Substitutions in a nanobody against a bacterial macro domain protein

The target is a macro domain-containing protein from Eubacteriales: MQFELIRNDITKMAVDAIVLPANTKLREGSGTSKAIFEKAGRKELEKACNVALKKDDQIYMGGAIPTLAFKLDAKFIIHAIVPKWIDGEHQEYDKLSSAYLSALGLADVMSCESIAFPLLASGHNRFDQNIAFEIAKESIEAYQPTNKLKRVLLVLYSPKAMQIARTQGFLIEEAIDDVYILGIDENYVSPGQRALNDGMELAGKFLDDGINMAMAFLDDQENRKKILEGGIMIAQIAISVVLKK

The starting binder is a nanobody of 124 residues: QVQLQESGGGLVQAGGSLRLSCAASEHKKFIFAVGWFRQAPGKEREFVAAIRTISGRTYYADSVKGRFTISRDNAKRTQYLQMSSLKPEDTAVYYCAAGLGPGNPGLEERYAYWGQGTQVTVSS

Computed backbone of the complex, before any changes:
Amino acid sequence: MQFELIRNDITKMAVDAIVLPANTKLREGSGTSKAIFEKAGRKELEKACNVALKKDDQIYMGGAIPTLAFKLDAKFIIHAIVPKWIDGEHQEYDKLSSAYLSALGLADVMSCESIAFPLLASGHNRFDQNIAFEIAKESIEAYQPTNKLKRVLLVLYSPKAMQIARTQGFLIEEAIDDVYILGIDENYVSPGQRALNDGMELAGKFLDDGINMAMAFLDDQENRKKILEGGIMIAQIAISVVLKK
Amino acid sequence: QVQLQESGGGLVQAGGSLRLSCAASEHKKFIFAVGWFRQAPGKEREFVAAIRTISGRTYYADSVKGRFTISRDNAKRTQYLQMSSLKPEDTAVYYCAAGLGPGNPGLEERYAYWGQGTQVTVSS
Repeated sequence: MQFELIRNDITKMAVDAIVLPANTKLREGSGTSKAIFEKAGRKELEKACNVALKKDDQIYMGGAIPTLAFKLDAKFIIHAIVPKWIDGEHQEYDKLSSAYLSALGLADVMSCESIAFPLLASGHNRFDQNIAFEIAKESIEAYQPTNKLKRVLLVLYSPKAMQIARTQGFLIEEAIDDVYILGIDENYVSPGQRALNDGMELAGKFLDDGINMAMAFLDDQENRKKILEGGIMIAQIAISVVLKK
Repeated sequence: QVQLQESGGGLVQAGGSLRLSCAASEHKKFIFAVGWFRQAPGKEREFVAAIRTISGRTYYADSVKGRFTISRDNAKRTQYLQMSSLKPEDTAVYYCAAGLGPGNPGLEERYAYWGQGTQVTVSS
């Protein structure tokens, strides 16, 4: 699994899954959340979030839930539910790490080949950015893919986040988006265009049913443990459920 | 606060092996890294080994690489240092440590909590 750091606007990334820093109410926030809602299509994404909220037992700090990506150049938006900093004694760091791992596991189960993260909790969640970066790096390094997930991108936006990464010796790739990828590989079809070509928007209810089954599968703590320990059975179950429809 | 207690020190012949343990008290702090340092008489305390708690990534001083192995049981809040092929130069007081912040786990200033130390003596 390749781990890459990229300076870009996350809404311009052409990947299978784009991660949104979410709250437990799945409401549009500021910063990265606002940008994703605006670019994906605010009405459509709000409606998808309202449907997801009806399954409130699947929404907790440190968890993740999927929606379609709508106008973004991705198949899915993964809403990673991020805690606010209080004092470090309310499991905030554990829950932040869990948000990364839950999003990675969900993308893997959903057969994503690539996922793009913003630096979670780096804005008004009141986390120190050095700590937020450390948790991102350590959590991504801890994840062992069990399906098709092969590229994990940490998309840095602020100059401070980029300086933290460079101070630790990371190379930061500049401004990679679907225009860049199309210039390198003439046979490349962006995830958004591929989803449209394959009729994924037309099968929205079918995909919603598949997402609901994957989320129900991941809600079981034994199944989440299997994702952390090796995960491949979970991905095969979710794919089997989706394909039987 | 975090209280650390080392055990397993003692006297061993050169070429021998020894296993150090360090247990942490119950606490609500998040520990990013745990490690071992050592101090020989008349010398500054030096880094030996560390492990990141989230990723399990390990770090070793060049002088112990290939001979020492650090491990951790997160559920028990206990770290271990397995020492093999011991040399007289390894004679020191060994301290366990726990760090509350990110950064280079080889730097003492990253560690907020320290054990009292356990003596390791390697005879010729």

The site is largely helical, with a nonpolar patch (target Y93, I131 and I135) beside acidic side chains (E134, E138 and E141) and a loop bearing E89. The nanobody approaches it with CDR1, CDR2 and CDR3. Both chains are numbered sequentially, without antibody conventions. All structures and effects described here come from computer modelling, and none has been measured. Each trial modifies the parent, the best design up to that point.

Trial 1, E26Y + H27R, is predicted to weaken binding. Neither CDR1 residue has a lasting contact with the target in the parent, and the variant cannot be placed reliably, so contacts offer no explanation.

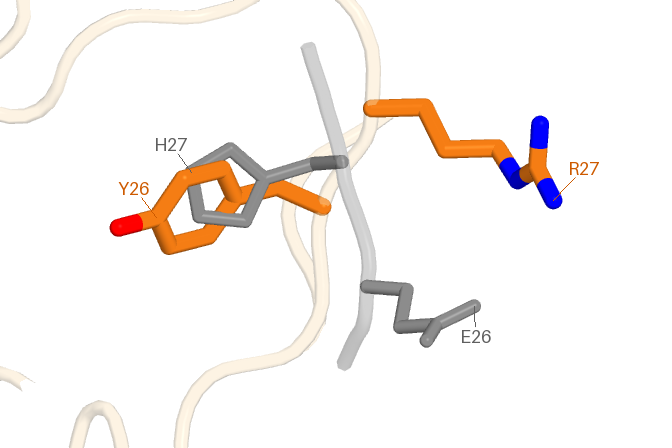
E26Y + H27R on the parent's pose, with old side chains gray and new ones orange; target residues, blue in these close-ups, are too distant to appear. Only one of the repeated predictions is pictured each time, with dashes for its possible hydrogen bonds; some don't hold up in repeat predictions, and the text doesn't count them.

In trial 2, H27R + K29N, computed binding goes down. Binder K29 forms a salt bridge with target E89, which neutral asparagine cannot reproduce. That loss may matter, but the variant's pose is uncertain and H27R could share the cost. The starting design remains the parent.

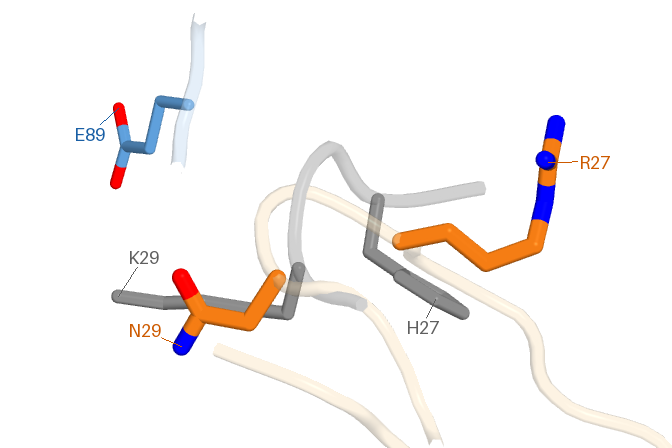
H27R + K29N on the parent's pose, with target E89.

With R52K + I54L in trial 3, predicted affinity rises sharply. In CDR2, R52 forms salt bridges with target E134 and E138 while lying near the like-charged K137. Lysine keeps the E134 bridge, still rests against E138 and remains close to K137. Leucine at 54 meets target I135 and E138 just as isoleucine does. These similar contacts do not account for so large a gain. The variant becomes the parent.

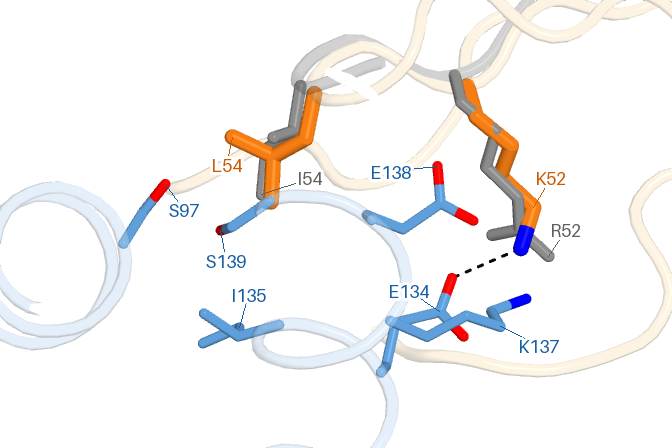
R52K + I54L among target E134, I135, K137 and E138.

Trial 4 makes F30L + L54V, and computed binding drops steeply. The parent's F30 lies against target Y93 and D94, and its L54 against I135 and E138. The variant has no dependable pose. Both replacements are smaller, so they may leave these surfaces poorly covered.

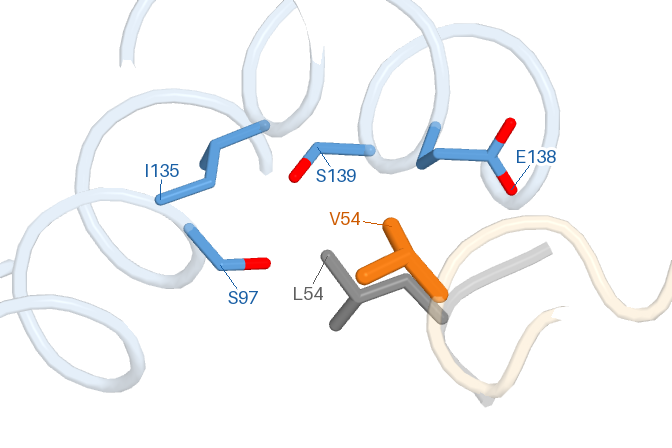
L54V on the parent's pose, near target I135 and E138.

F30I + F32L, in trial 5, is predicted to weaken binding greatly. Binder F32 spans target Y93, I131, E134 and I135, so both CDR1 phenylalanines touch the same tyrosine. The new contacts cannot be trusted, but branched aliphatic side chains plausibly lack the reach and flat faces that suit this patch.

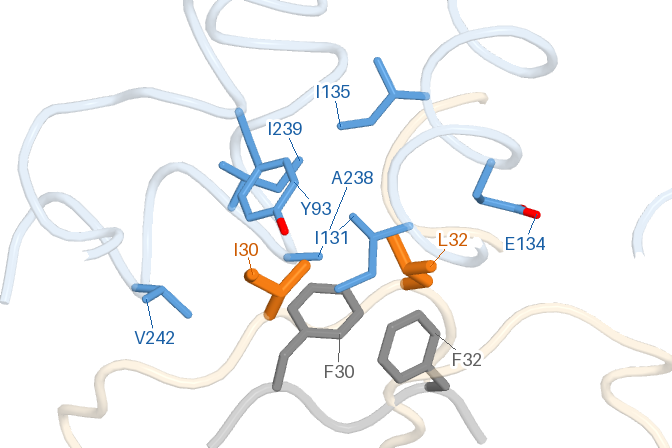
F30I + F32L with target Y93, I131, E134 and I135, as well as A238, I239 and V242.

Trial 6 introduces H27R + L54I, and predicted affinity rises. Arginine at 27, like histidine, makes no persistent contact, and the restored I54 touches the same target residues as leucine, I135 and E138. The source of the gain is therefore unclear. This new parent differs from the start only by H27R + R52K, showing that the earlier advance can be kept without leucine. Its K52 bridges both E134 and E138, while its K29 only grazes E89.

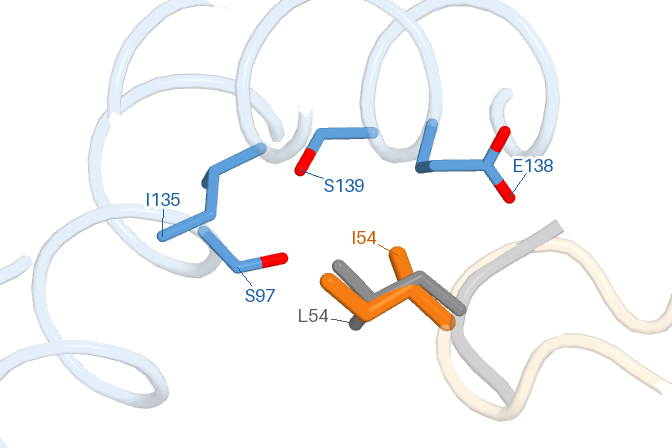
L54I near target S97, I135, E138 and S139.

After K28E + F30R in trial 7, computed binding is far lower. Binder K28 rests against target E89, where a glutamate could be repelled. Arginine at 30 might complement target D94, but it gives up the ring that meets Y93. With no reliable pose, either explanation remains an inference.

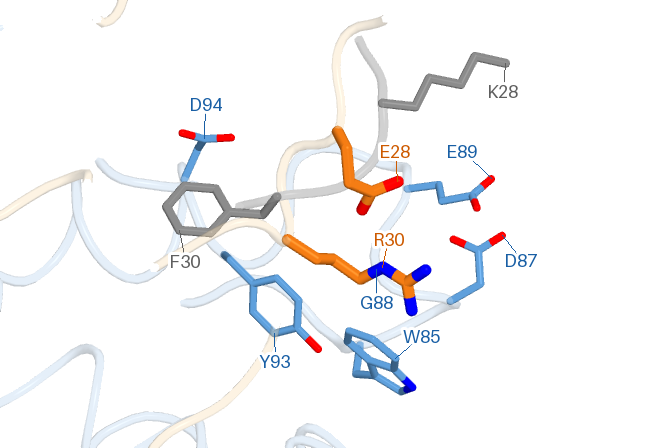
K28E + F30R on the parent's pose, near target E89, Y93 and D94.

In trial 8, K29R + F32L, predicted affinity falls. R29 turns a glancing contact with target E89 into a salt bridge, but L32 retains only E134, losing Y93, I131 and I135. Binder F30 now reaches I135, and the backbone of binder G103 hydrogen-bonds to E134. Meanwhile K28 loses E89, and K52 loses its bridge to E138. The new contacts apparently fail to compensate for the lost ones.

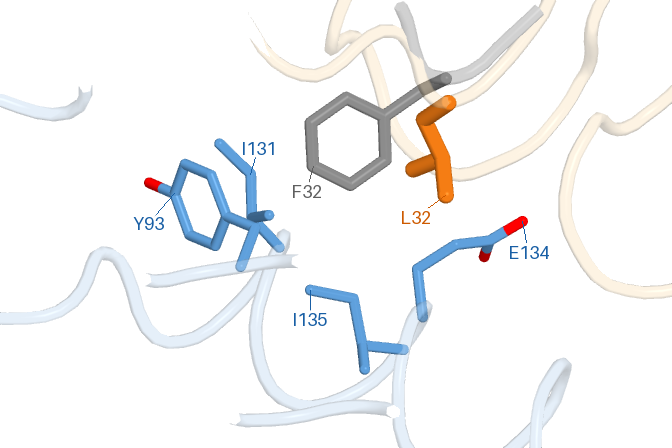
F32L with target Y93, I131, E134 and I135.

Trial 9, R57Y + P102S, brings a large fall in predicted affinity. Tyrosine gives up the salt bridge between binder R57 and target E141 and finds no stable partner. In CDR3, serine trades proline's packing against target N130, I131 and E134 for a backbone hydrogen bond to E134. The nanobody shifts: F30 gains I135, F32 gains E138 but leaves Y93, and S55 reaches A142. K52 moves away from K137 and loses its bridge to E134. One or both original residues may help hold the binder in register.

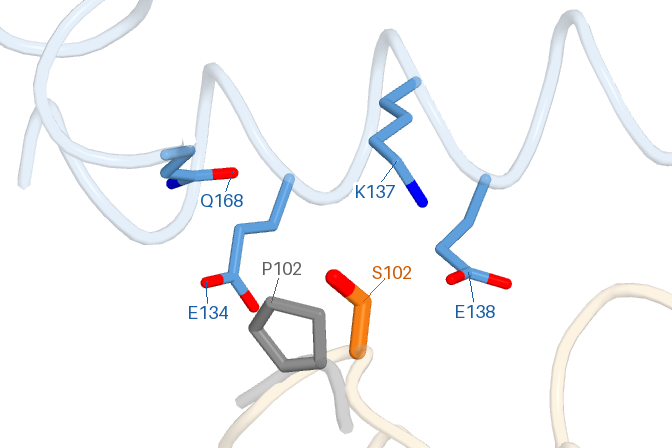
P102S, with the old binder laid onto the new pose, near target E134, K137, E138 and Q168.

The substitutions of trial 10, F32Y + I54V, are predicted to weaken binding severely. No trustworthy pose emerges. Tyrosine keeps the ring but brings a hydroxyl toward the patch around target I131 and I135, while valine shortens the side chain facing I135 and E138. Either could be responsible.

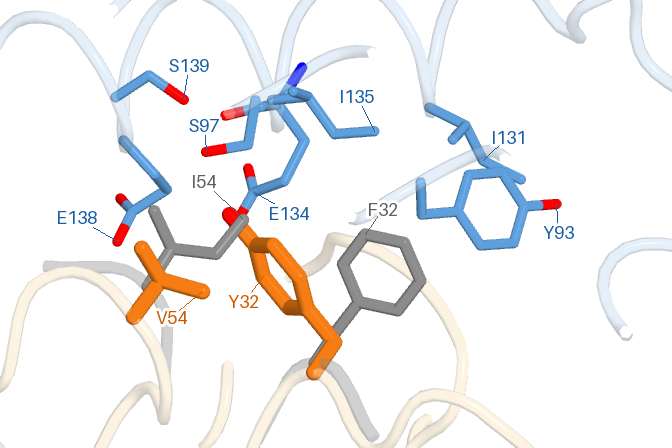
F32Y + I54V on the parent's pose, near target Y93, I131, I135 and E138.

With K29D + K52R in trial 11, computed binding goes down sharply. Aspartate puts a negative charge near target E89, and arginine undoes the earlier substitution beside E134 and E138. Arginine bridges both glutamates in the starting design, so repulsion at 29 may contribute alongside the reversal. The pose is too uncertain to settle this.

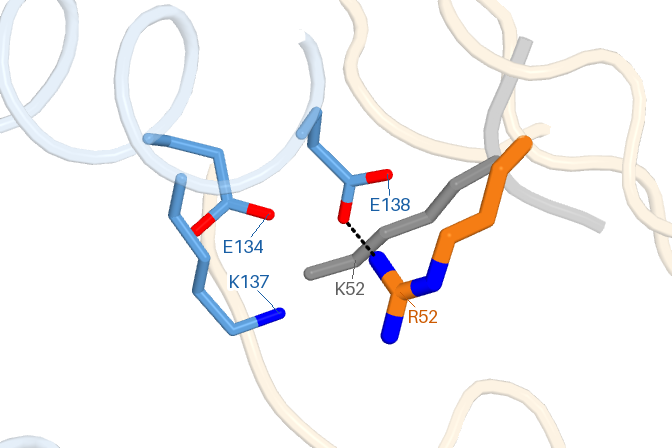
K52R beside target E134, K137 and E138.

Trial 12 combines F32N + K52L, and predicted affinity falls a long way. The variant cannot be positioned with confidence, but both substitutions look mismatched. Small, polar asparagine replaces the ring covering target Y93, I131 and I135, and nonpolar leucine replaces the charge paired with E134 and E138.

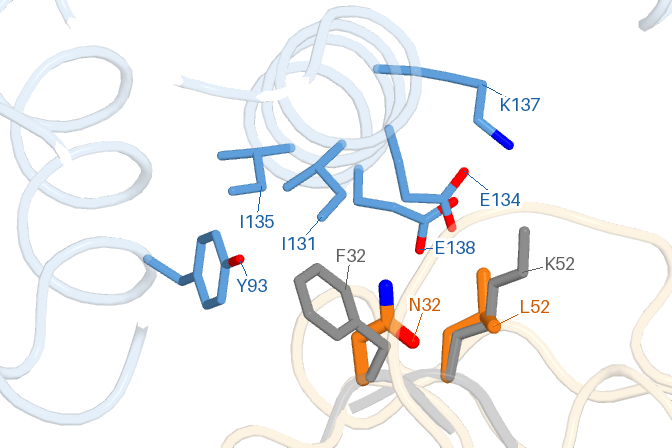
F32N + K52L on the parent's pose, near target Y93, I131, E134, I135 and E138.

In trial 13, F32L + P102T, computed binding goes down. L32 again touches only target E134, while T102 keeps I131 and E134 but loses N130. Binder L100 gains I131. As in trial 8, F30 reaches I135 and K52 loses its bridge to E138. The recurrence suggests that these rearrangements follow from the shared F32L.

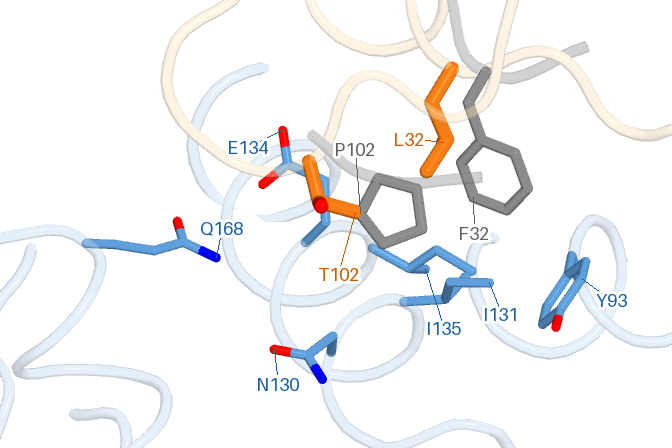
F32L + P102T with target Y93, N130, I131, E134 and I135.

Trial 14, F30T + K52G, is predicted to weaken binding substantially. Threonine offers target Y93 and D94 much less surface than phenylalanine, and glycine has no side chain to pair with E134 or E138. Both losses are plausible causes, though the variant's placement is unresolved.

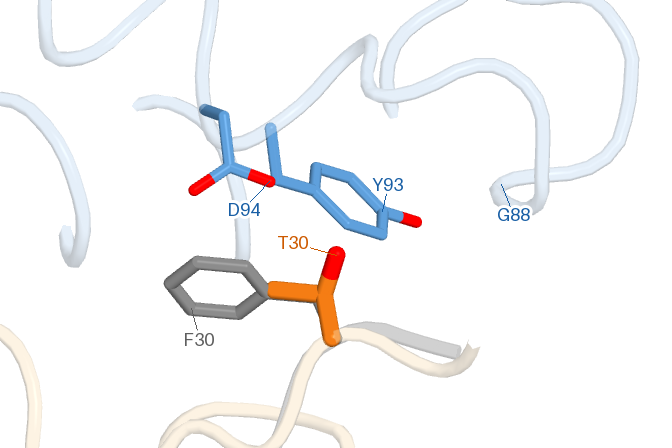
F30T on the parent's pose, near target G88, Y93 and D94.

For K28I + P102A, in trial 15, computed binding is much lower. Isoleucine removes a positive charge beside target E89. Alanine removes the proline ring that meets N130, I131 and E134 and may also stiffen CDR3. Without a credible pose, these effects cannot be checked.

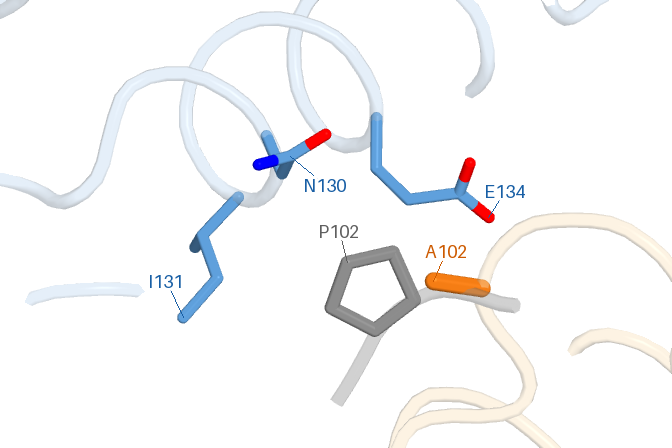
P102A on the parent's pose, near target N130, I131 and E134.

Trial 16, G101K + R110S, is predicted to strengthen binding. Neither CDR3 position makes a sustained target contact before or after, and neighbouring P102 loses its contact with target N130. Contacts do not explain the gain, although altered loop shape or charge distribution might. Both substitutions are kept.

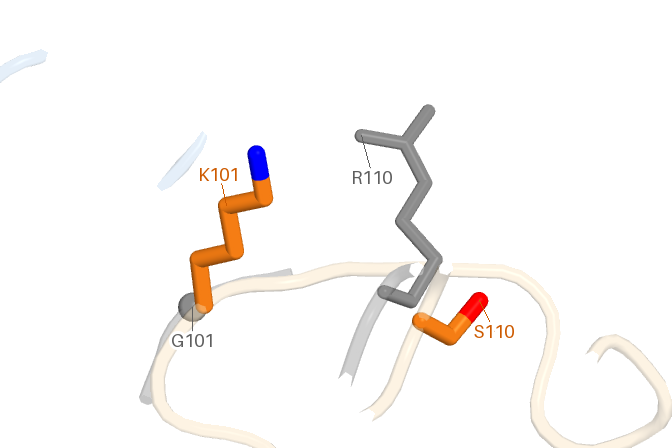
G101K + R110S, with no target residue near enough to be drawn.

The best design overall carries H27R + R52K + G101K + R110S. Its predicted binding is far stronger than that of the start, and its modelled interface is moderately confident. Its sequence is: QVQLQESGGGLVQAGGSLRLSCAASERKKFIFAVGWFRQAPGKEREFVAAIKTISGRTYYADSVKGRFTISRDNAKRTQYLQMSSLKPEDTAVYYCAAGLKPGNPGLEESYAYWGQGTQVTVSS

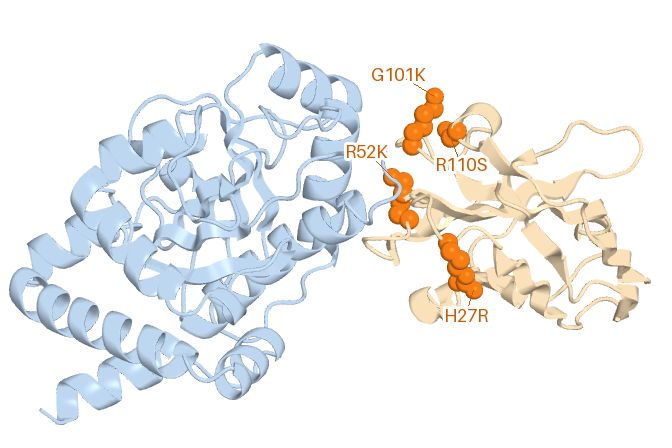
The final complex, with the target pale blue, the binder pale orange and side chains that differ from the start as orange spheres.

Because every trial changes two residues, this target's preferences are inferred from patterns. The predictions favor phenylalanine at binder position 30, against target Y93 and D94, and at 32, across Y93, I131, E134 and I135. Every variant replacing either ring fares worse, even one with tyrosine at 32. They also favor proline at 102 against I131 and E134, and isoleucine or leucine at 54 against I135 and E138, rather than the shorter valine.

Around this core, the predictions favor positive charge facing the target's glutamates: lysine at 52 for E134 and E138, arginine at 57 for E141, and lysines at 28 and 29 near E89. Binder S55 hydrogen-bonds to E138 but is never varied. R27, K101 and S110 belong to the best design without an evident contact role. The changes to avoid, on these predictions, are acidic residues near E89, uncharged residues at 52, and smaller or more polar replacements for the two phenylalanines.